# Mutating a minibinder against a trypanosomatid peptidylprolyl isomerase

The target is a peptidylprolyl isomerase from Trypanosomatidae.

Target sequence: MQKQMNAVDQAFMASLDAKSDVHQLASGMRFKILKKMADTASTKSPNLSDPCSVHYHGSLTNGKVFDSSVDRGHPATFSPSQVIKGWTEALQYMVEGEEWEVYLPPDLAYGTRGAGGVIPPNAALVFKIRLLKVMQGGKPGADGHRKLEQALSKTYAEL

Starting binder sequence: MSAEEKSKELYEKMREEIKKVFDEGGLSSEENPEDVKFILNFAFMKYGGIGDEEKALELVRKNAKEMLEKALQ

In silico complex, binder last:
Amino acid sequence: MQKQMNAVDQAFMASLDAKSDVHQLASGMRFKILKKMADTASTKSPNLSDPCSVHYHGSLTNGKVFDSSVDRGHPATFSPSQVIKGWTEALQYMVEGEEWEVYLPPDLAYGTRGAGGVIPPNAALVFKIRLLKVMQGGKPGADGHRKLEQALSKTYAEL
Amino acid sequence: MSAEEKSKELYEKMREEIKKVFDEGGLSSEENPEDVKFILNFAFMKYGGIGDEEKALELVRKNAKEMLEKALQ
Repeated sequence: MQKQMNAVDQAFMASLDAKSDVHQLASGMRFKILKKMADTASTKSPNLSDPCSVHYHGSLTNGKVFDSSVDRGHPATFSPSQVIKGWTEALQYMVEGEEWEVYLPPDLAYGTRGAGGVIPPNAALVFKIRLLKVMQGGKPGADGHRKLEQALSKTYAEL
Repeated sequence: MSAEEKSKELYEKMREEIKKVFDEGGLSSEENPEDVKFILNFAFMKYGGIGDEEKALELVRKNAKEMLEKALQ
């Protein structure tokens, strides 16, 4: 059953749509590229099963941090298939060395259930994600960016 | 064992632990795939990605038991 975000989260997400450096995808994810990698010749972007070393910082829209590898001082290892839906999409577009800020509606995060009292039901989430390394496998970084451009083009066609 | 193989092994071990808890309580993991994935990925993001097998397994057991109790109310 789908339930709407609270008014604060709705206002937060709506405010992003006016920002010229924030992009929206058909999935409902918004993102801002904090550090983009122009040299994609020797870099990688992950596919679904490729383990990635990442740093991340996750917060609610009010800034309350619920999880942070940065605060712990160690990166974590995830493949895109082992994380929430918004991360699954974002990582496959990202290139090693990039840092994104992603804004996830609850359908791309923890939905109506939330997560163990730390993340309320129907919460929008904010993550900073630094893709440090695709540890095995992957695709050329240019292919990750090409998939991103295709996704952005599809979003505009559907608007 | 490679980092990918170690990560994959822990992830599957966590999945099997959720199934064990559900089976013991009479809740079908095959009929509740979204519940299994929710429990699994939450714990993996918190502890599995840093390789803390003990805490990862403890968390999936806890959350699976909580979900089972909620389903039986």

All structures and binding outcomes here are computed, and none has been measured.

## G25L+F38V+F42Y

Taken as a whole, G25L+F38V+F42Y is predicted to bind less tightly than the starting design. In the binder's helix 2, Phe38 originally rests against target Tyr110 and Arg113, and Phe42 against target Tyr110 and Ala115, while Gly25 in helix 1 makes no lasting contact. The candidate cannot be placed reliably on the target. Removing one ring and adding a hydroxyl to the other may disturb the packing around Tyr110, but the mutations' effects cannot be separated.

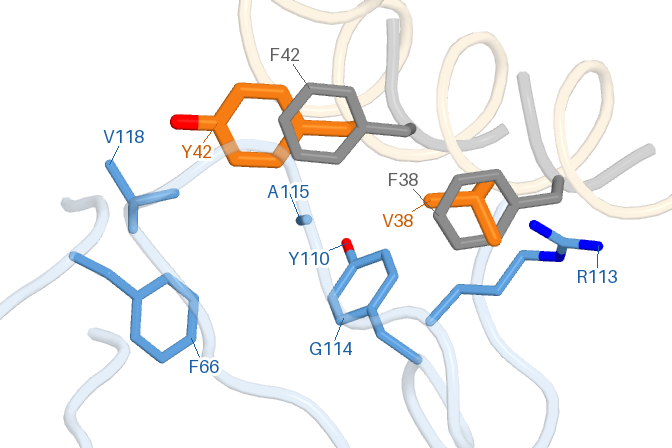
F42Y and F38V, with old side chains in gray, new ones in orange and target residues, including Tyr110, Arg113 and Ala115, in blue. The close-ups each come from a single predicted structure, whose polar contacts are dashed; some don't hold up in repeat predictions, and the text doesn't count them.

## Y11S

The short prediction for Y11S is worse binding than the starting design. Binder Tyr11, in helix 1, lies against target Gln82. Serine keeps a hydroxyl but is probably too short to supply the same contact surface, although the modelled complex is too uncertain to confirm this.

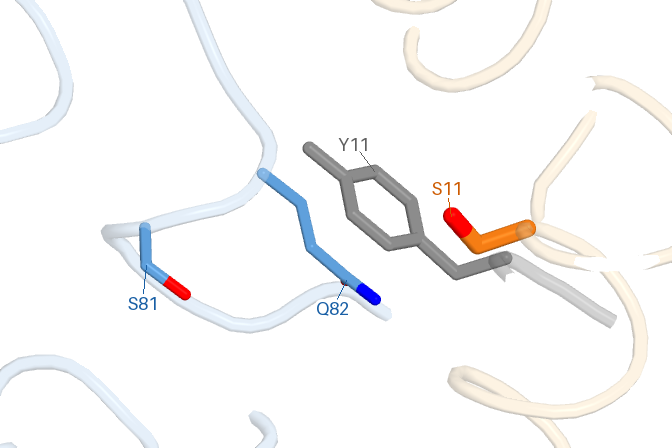
Y11S beside target Ser81 and Gln82.

## A43N

By the model's reckoning, A43N is a weaker binder than the starting design. Binder Ala43, in helix 2, has no persistent target contact, and the candidate has no dependable bound position, so contacts do not explain the result. One possibility is that asparagine, a poorer helix former than alanine, unsettles the helix.

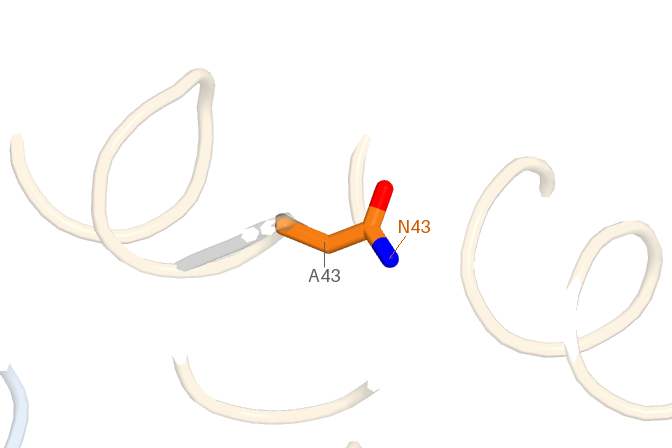
A43N, with no target residue near enough to draw.

## K46R

If K46R is made, predicted binding is comparable to that of the starting design, which is retained. Binder Lys46, in helix 2, only grazes target Asp67. Arginine brings its positive charge close to that of target Arg72, which may offset any benefit from the acidic residue nearby.

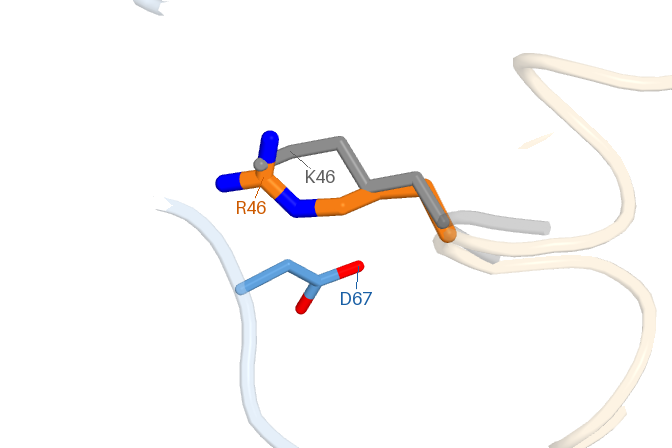
K46R beside target Asp67.

## Y11H+F42V+M67W

The modelled interaction of Y11H+F42V+M67W loses strength against the starting design. The mutations alter the binder's Tyr11 ring at target Gln82, remove its Phe42 ring from target Tyr110 and Ala115, and enlarge Met67 in helix 3, which brushes target Arg113. No trustworthy arrangement emerges. Lost aromatic packing and added bulk are both plausible causes.

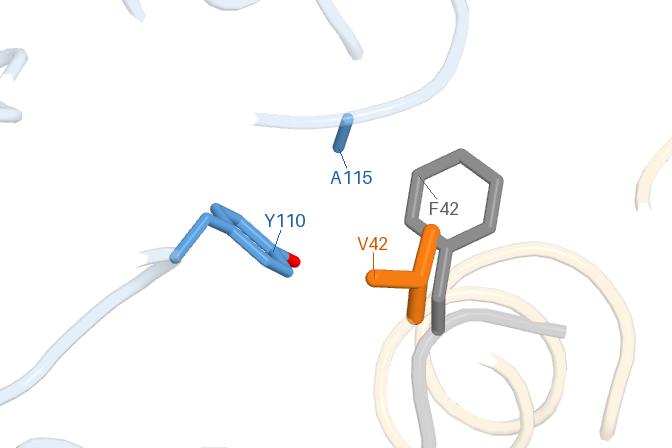
F42V beside target Tyr110 and Ala115.

## N41D

Taken alone, N41D is expected to bind less tightly than the starting design. Binder Asn41, in helix 2, sits against target Gln82 and hydrogen-bonds to the backbone of Val83. The candidate's contacts are uncertain, but aspartate lacks the amide's hydrogen-bond donor and brings a negative charge, a likely disadvantage near backbone carbonyls.

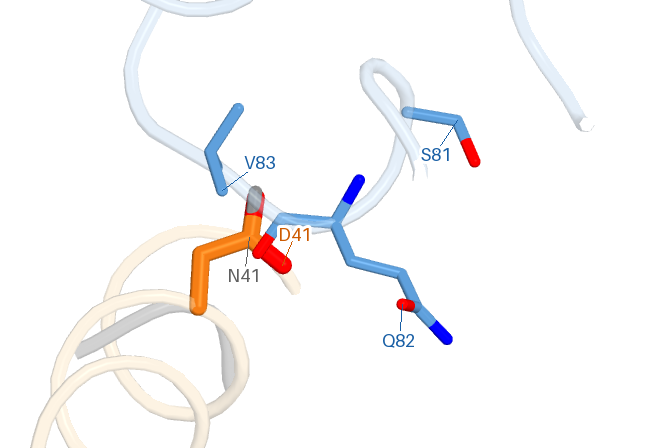
N41D with target Ser81, Gln82 and Val83.

## K8T

In brief, the prediction for K8T is little change, and the starting design stays. Binder Lys8, in helix 1, makes only glancing contact with target Gln82, and threonine makes no consistent contact. The lysine's touch therefore seems to contribute little.

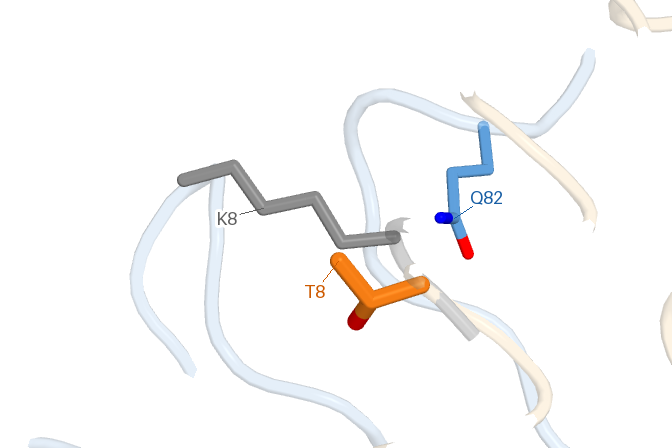
K8T near target Gln82.

## F44S

The model rates F44S a weaker binder than the starting design. Binder Phe44, in helix 2, nestles against target Phe78 and Gln82. A small, polar serine would probably leave that surface uncovered, though the candidate's placement is too doubtful to show it.

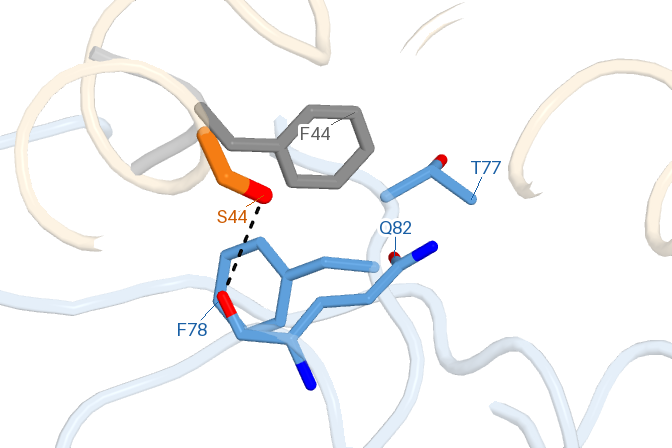
F44S with target Thr77, Phe78 and Gln82.

## F44Y

With F44Y, binding is expected to be poorer than in the starting design. Tyrosine preserves the ring that meets target Phe78 and Gln82, yet no reliable complex results. Its hydroxyl may lack room or a hydrogen-bond partner. Together with serine, it suggests that this site prefers a fully nonpolar ring.

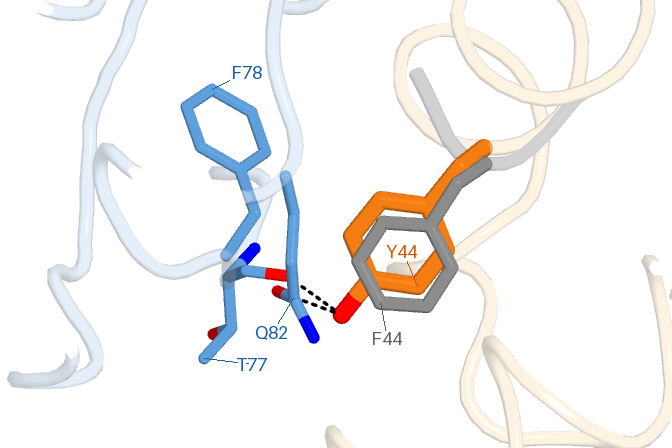
F44Y with target Thr77, Phe78 and Gln82.

## Y11F

The computed interaction of Y11F gains greatly in strength over the starting design, and this candidate becomes the best design so far. Binder Phe11 lies against target Gln82 just as tyrosine does, so the differences appear elsewhere. Binder Asn41 moves its hydrogen bond from the backbone of target Val83 to that of Gln82, and trades packing against Gln82 for packing against Ile84. Binder Phe38 also gains contact with target Gly111.

Removing the hydroxyl while keeping the ring may let helix 2 settle more favorably. This fits Y11S, which keeps a hydroxyl, loses the ring and fares worse.

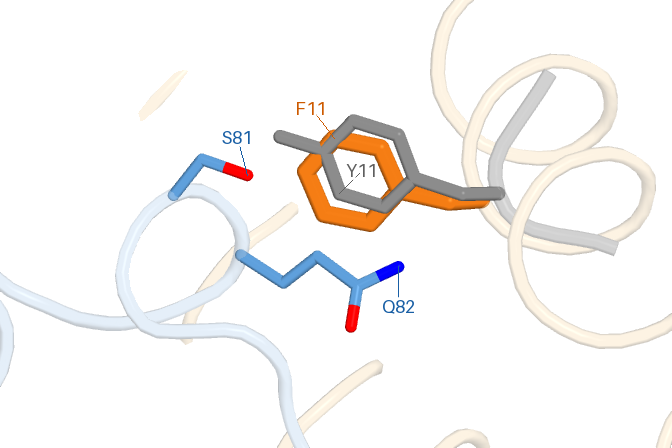
Y11F beside target Ser81 and Gln82.

## E4A+K46R+K70L

Taken together, E4A+K46R+K70L is predicted to bind far less tightly than the best design so far. In binder helix 1, Glu4 touches target Pro51 and hydrogen-bonds to Gln136, whereas alanine touches both without the bond. Binder Lys46 skims target Tyr56, Phe66, Asp67 and Arg72, while arginine hydrogen-bonds to the Phe66 backbone and meets Val118. Position 70, in binder helix 3, has no lasting target contact with either side chain.

Elsewhere, binder Ser7 gains packing and a hydrogen bond at target Thr77. However, binder Asn41 loses its bond to target Gln82, and binder Asp35 and Phe38 lose packing against target Arg113 and Gly111, respectively. These losses may outweigh the new contacts.

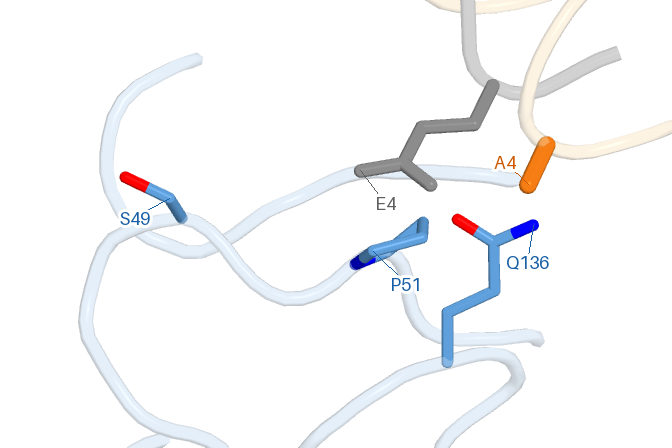
E4A with target Ser49, Pro51 and Gln136.

## K70L

The short prediction for K70L is much worse binding than the best design so far. Binder Lys70 has no regular partner on the target, and the candidate cannot be positioned with confidence, so contacts offer no explanation. The result does suggest that K70L could contribute to the preceding loss.

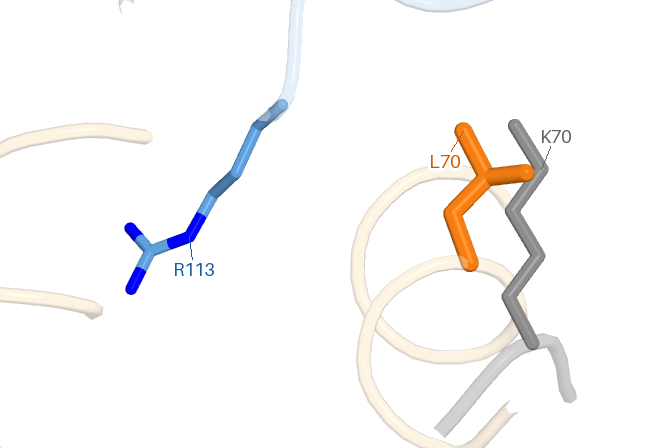
K70L with target Arg113.

## N41K+K46R+K70L

By the model's estimate, N41K+K46R+K70L is a far weaker binder than the best design so far. Lysine replaces the compact amide of binder Asn41, which bonds to the target's Gln82 backbone and fits against Val83 and Ile84. Binder Lys46 starts with only light contacts, and the new interface is unresolved. Since K70L alone is already costly, the loss cannot be assigned to position 41.

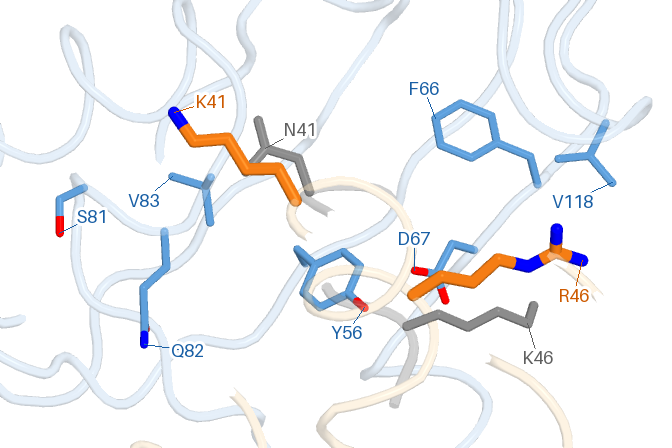
N41K and K46R among target residues including Phe66, Asp67, Gln82 and Val83.

## K37I+N41Y+F42I

If K37I+N41Y+F42I is made, predicted binding is far poorer than for the best design so far. Along binder helix 2, Lys37 just reaches target Val83, Asn41 bonds to the target backbone, and Phe42 fits among target Tyr110, Ala115, Gly116, Val118 and Ile119. The candidate has no convincing bound arrangement. Tyrosine may crowd the asparagine's site, and branched isoleucine may fill the largely nonpolar pocket less well than a flat ring.

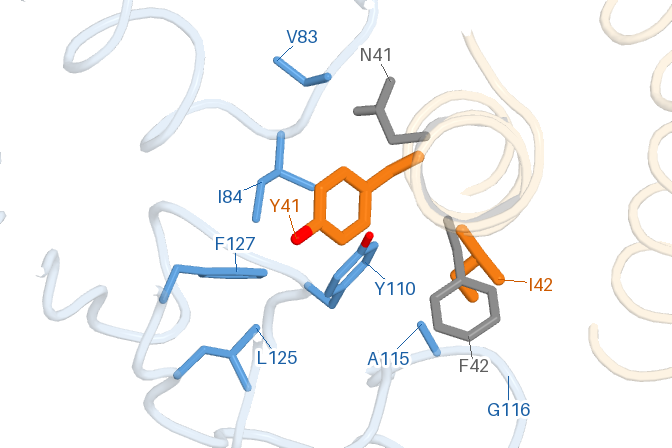
N41Y and F42I, laid onto the earlier design's pose, near target Val83, Ile84, Tyr110 and Ala115.

## F11Y+F44M+N63D

The modelled interaction of F11Y+F44M+N63D loses much strength against the best design so far. The binder regains the hydroxyl at position 11, exchanges its ring at target Phe78 for flexible methionine, and acquires a negative charge where Asn63, in helix 3, grazes target Gly116. The resulting contacts are uncertain. Reversing Y11F is a likely contributor, while the other mutations' shares are unknown.

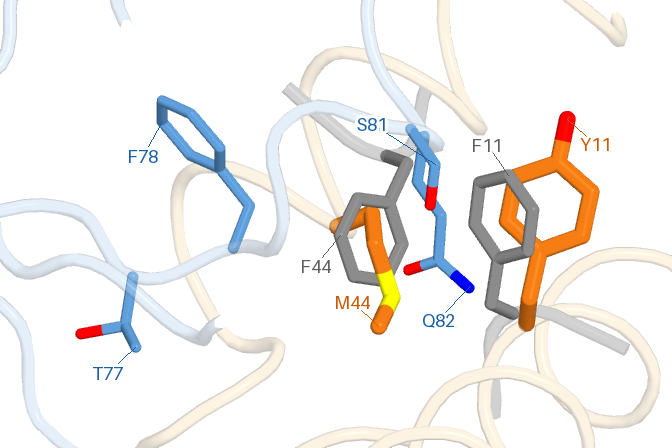
F44M and F11Y with target Thr77, Phe78, Ser81 and Gln82.

## E17M+F38N+K70L

As a set, E17M+F38N+K70L is predicted to bind more tightly than the best design so far, and all three mutations are carried forward with Y11F. Binder Phe38 leans on target Tyr110 and Gly111. Asparagine keeps the Tyr110 contact and adds a hydrogen bond to its backbone. Binder positions 17, in helix 1, and 70 make no sustained target contact before or after.

The new bond is an attractive explanation, but no candidate isolates F38N. Notice also that K70L, very unfavorable on its own, is accommodated here, so its effect appears to depend on the surrounding sequence.

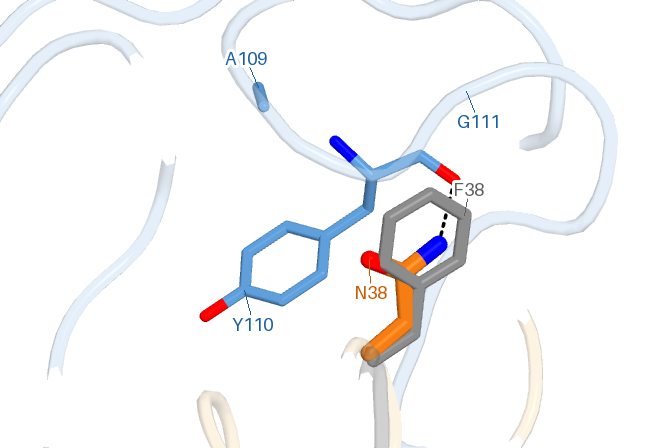
F38N with target Ala109, Tyr110 and Gly111.

## K46R in the updated design

In short, the prediction for K46R is now worse binding than the best design so far. Where binder Lys46 touches lightly, arginine forms a salt bridge with target Asp67 but also approaches the positive Arg72. Binder Met45 gains packing against target Tyr56 and loses it against Ile84. Hydrogen bonds from binder Lys37 and Gly49 to the backbones of target Val83 and Thr77, respectively, disappear. The salt bridge apparently does not repay the repulsion and lost bonds.

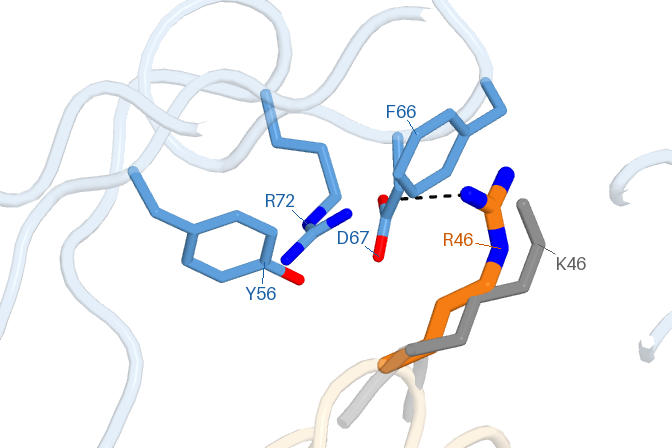
K46R with target Tyr56, Phe66, Asp67 and Arg72.

## G25F+N41K+K46R

The model reckons G25F+N41K+K46R about as good a binder as the best design so far, which is kept. On the binder, Phe25 makes no stable target contact, and Lys41 gives up the bond to target Gln82, only brushing Val83, Ile84 and Tyr110. Binder Arg46 again pairs with target Asp67 close to Arg72.

The binder also shifts. Its Glu34 meets target Arg113, and its Asn38 touches target Ala115 and bonds to the Gly114 backbone. These gains may balance the loss of binder Lys37's hydrogen bond and of packing by binder Phe11 and Asp35.

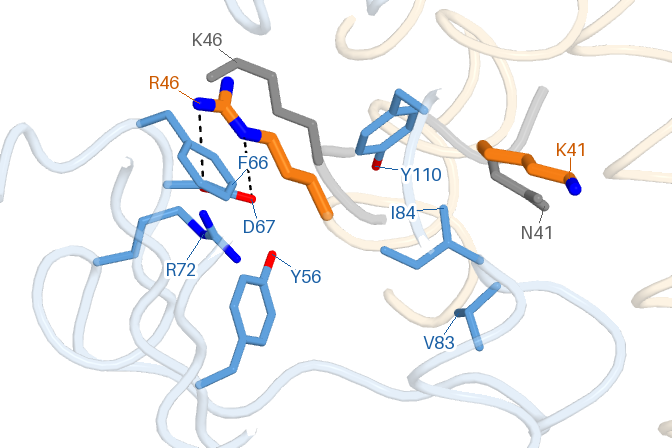
K46R and N41K among target residues including Asp67, Arg72, Val83 and Ile84.

## I39L+N41K+K46R

With I39L+N41K+K46R, binding is expected to be far poorer than for the best design so far. In binder helix 2, Leu39 grazes target Gly116, where isoleucine has no lasting contact. Binder Lys41 lies against target Val83 and Ile84 without asparagine's backbone bond, and binder Arg46 again meets the opposing charges of target Asp67 and Arg72.

Binder Lys37 loses its hydrogen bond, Phe42 loses target Gly116, and Met45 exchanges target Ile84 for Tyr56. The preceding candidate shares N41K+K46R, so the absence of its compensating contacts may explain the difference.

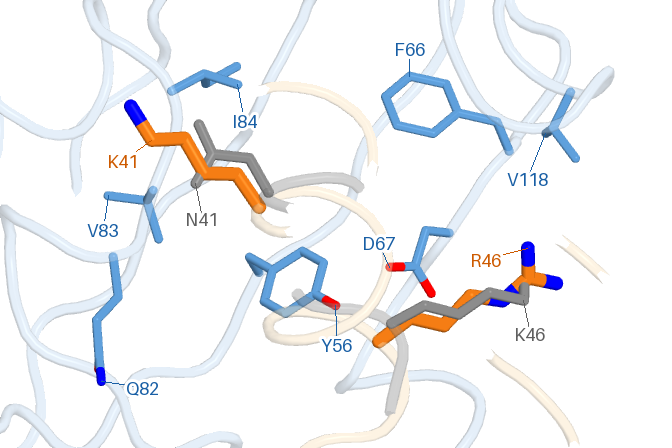
N41K and K46R among target residues including Asp67, Gln82, Val83 and Ile84.

## Y11F+E17M+F38N+K70L

The best design overall carries Y11F+E17M+F38N+K70L. It is predicted to bind far better than the starting design, with a confidently modelled interface.

Final binder sequence: MSAEEKSKELFEKMREMIKKVFDEGGLSSEENPEDVKNILNFAFMKYGGIGDEEKALELVRKNAKEMLELALQ

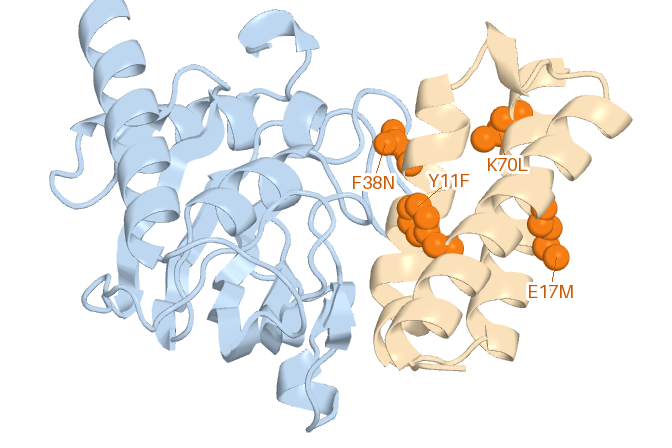
The whole final complex, with the target in pale blue, the binder in pale orange and side chains that differ from the start as orange spheres.

## What the predictions favor

The predictions favor a nonpolar face on binder helix 2. Phe42 fits the pocket around target Tyr110, Val118 and Ile119, Phe44 covers target Phe78 and Gln82, and Met45, never varied, lies among target Phe78, Val83, Ile84 and Trp87. From helix 1, a ring without a hydroxyl at position 11 gives the clearest single improvement.

Around this core, the favored design hydrogen-bonds to the target backbone through short amides at binder positions 38 and 41, along with Lys37 and the backbone of Gly49. Binder Asp35 supplies a negative charge for target Arg113.

The predictions discourage serine or tyrosine at binder positions 11 and 44, aspartate at 41 and asparagine at 43. Replacements of Phe42 also fare poorly, though all come with other mutations. Arginine at 46 never appears in an improved candidate, even when it forms a salt bridge, and leucine at 70 is favored only alongside E17M+F38N.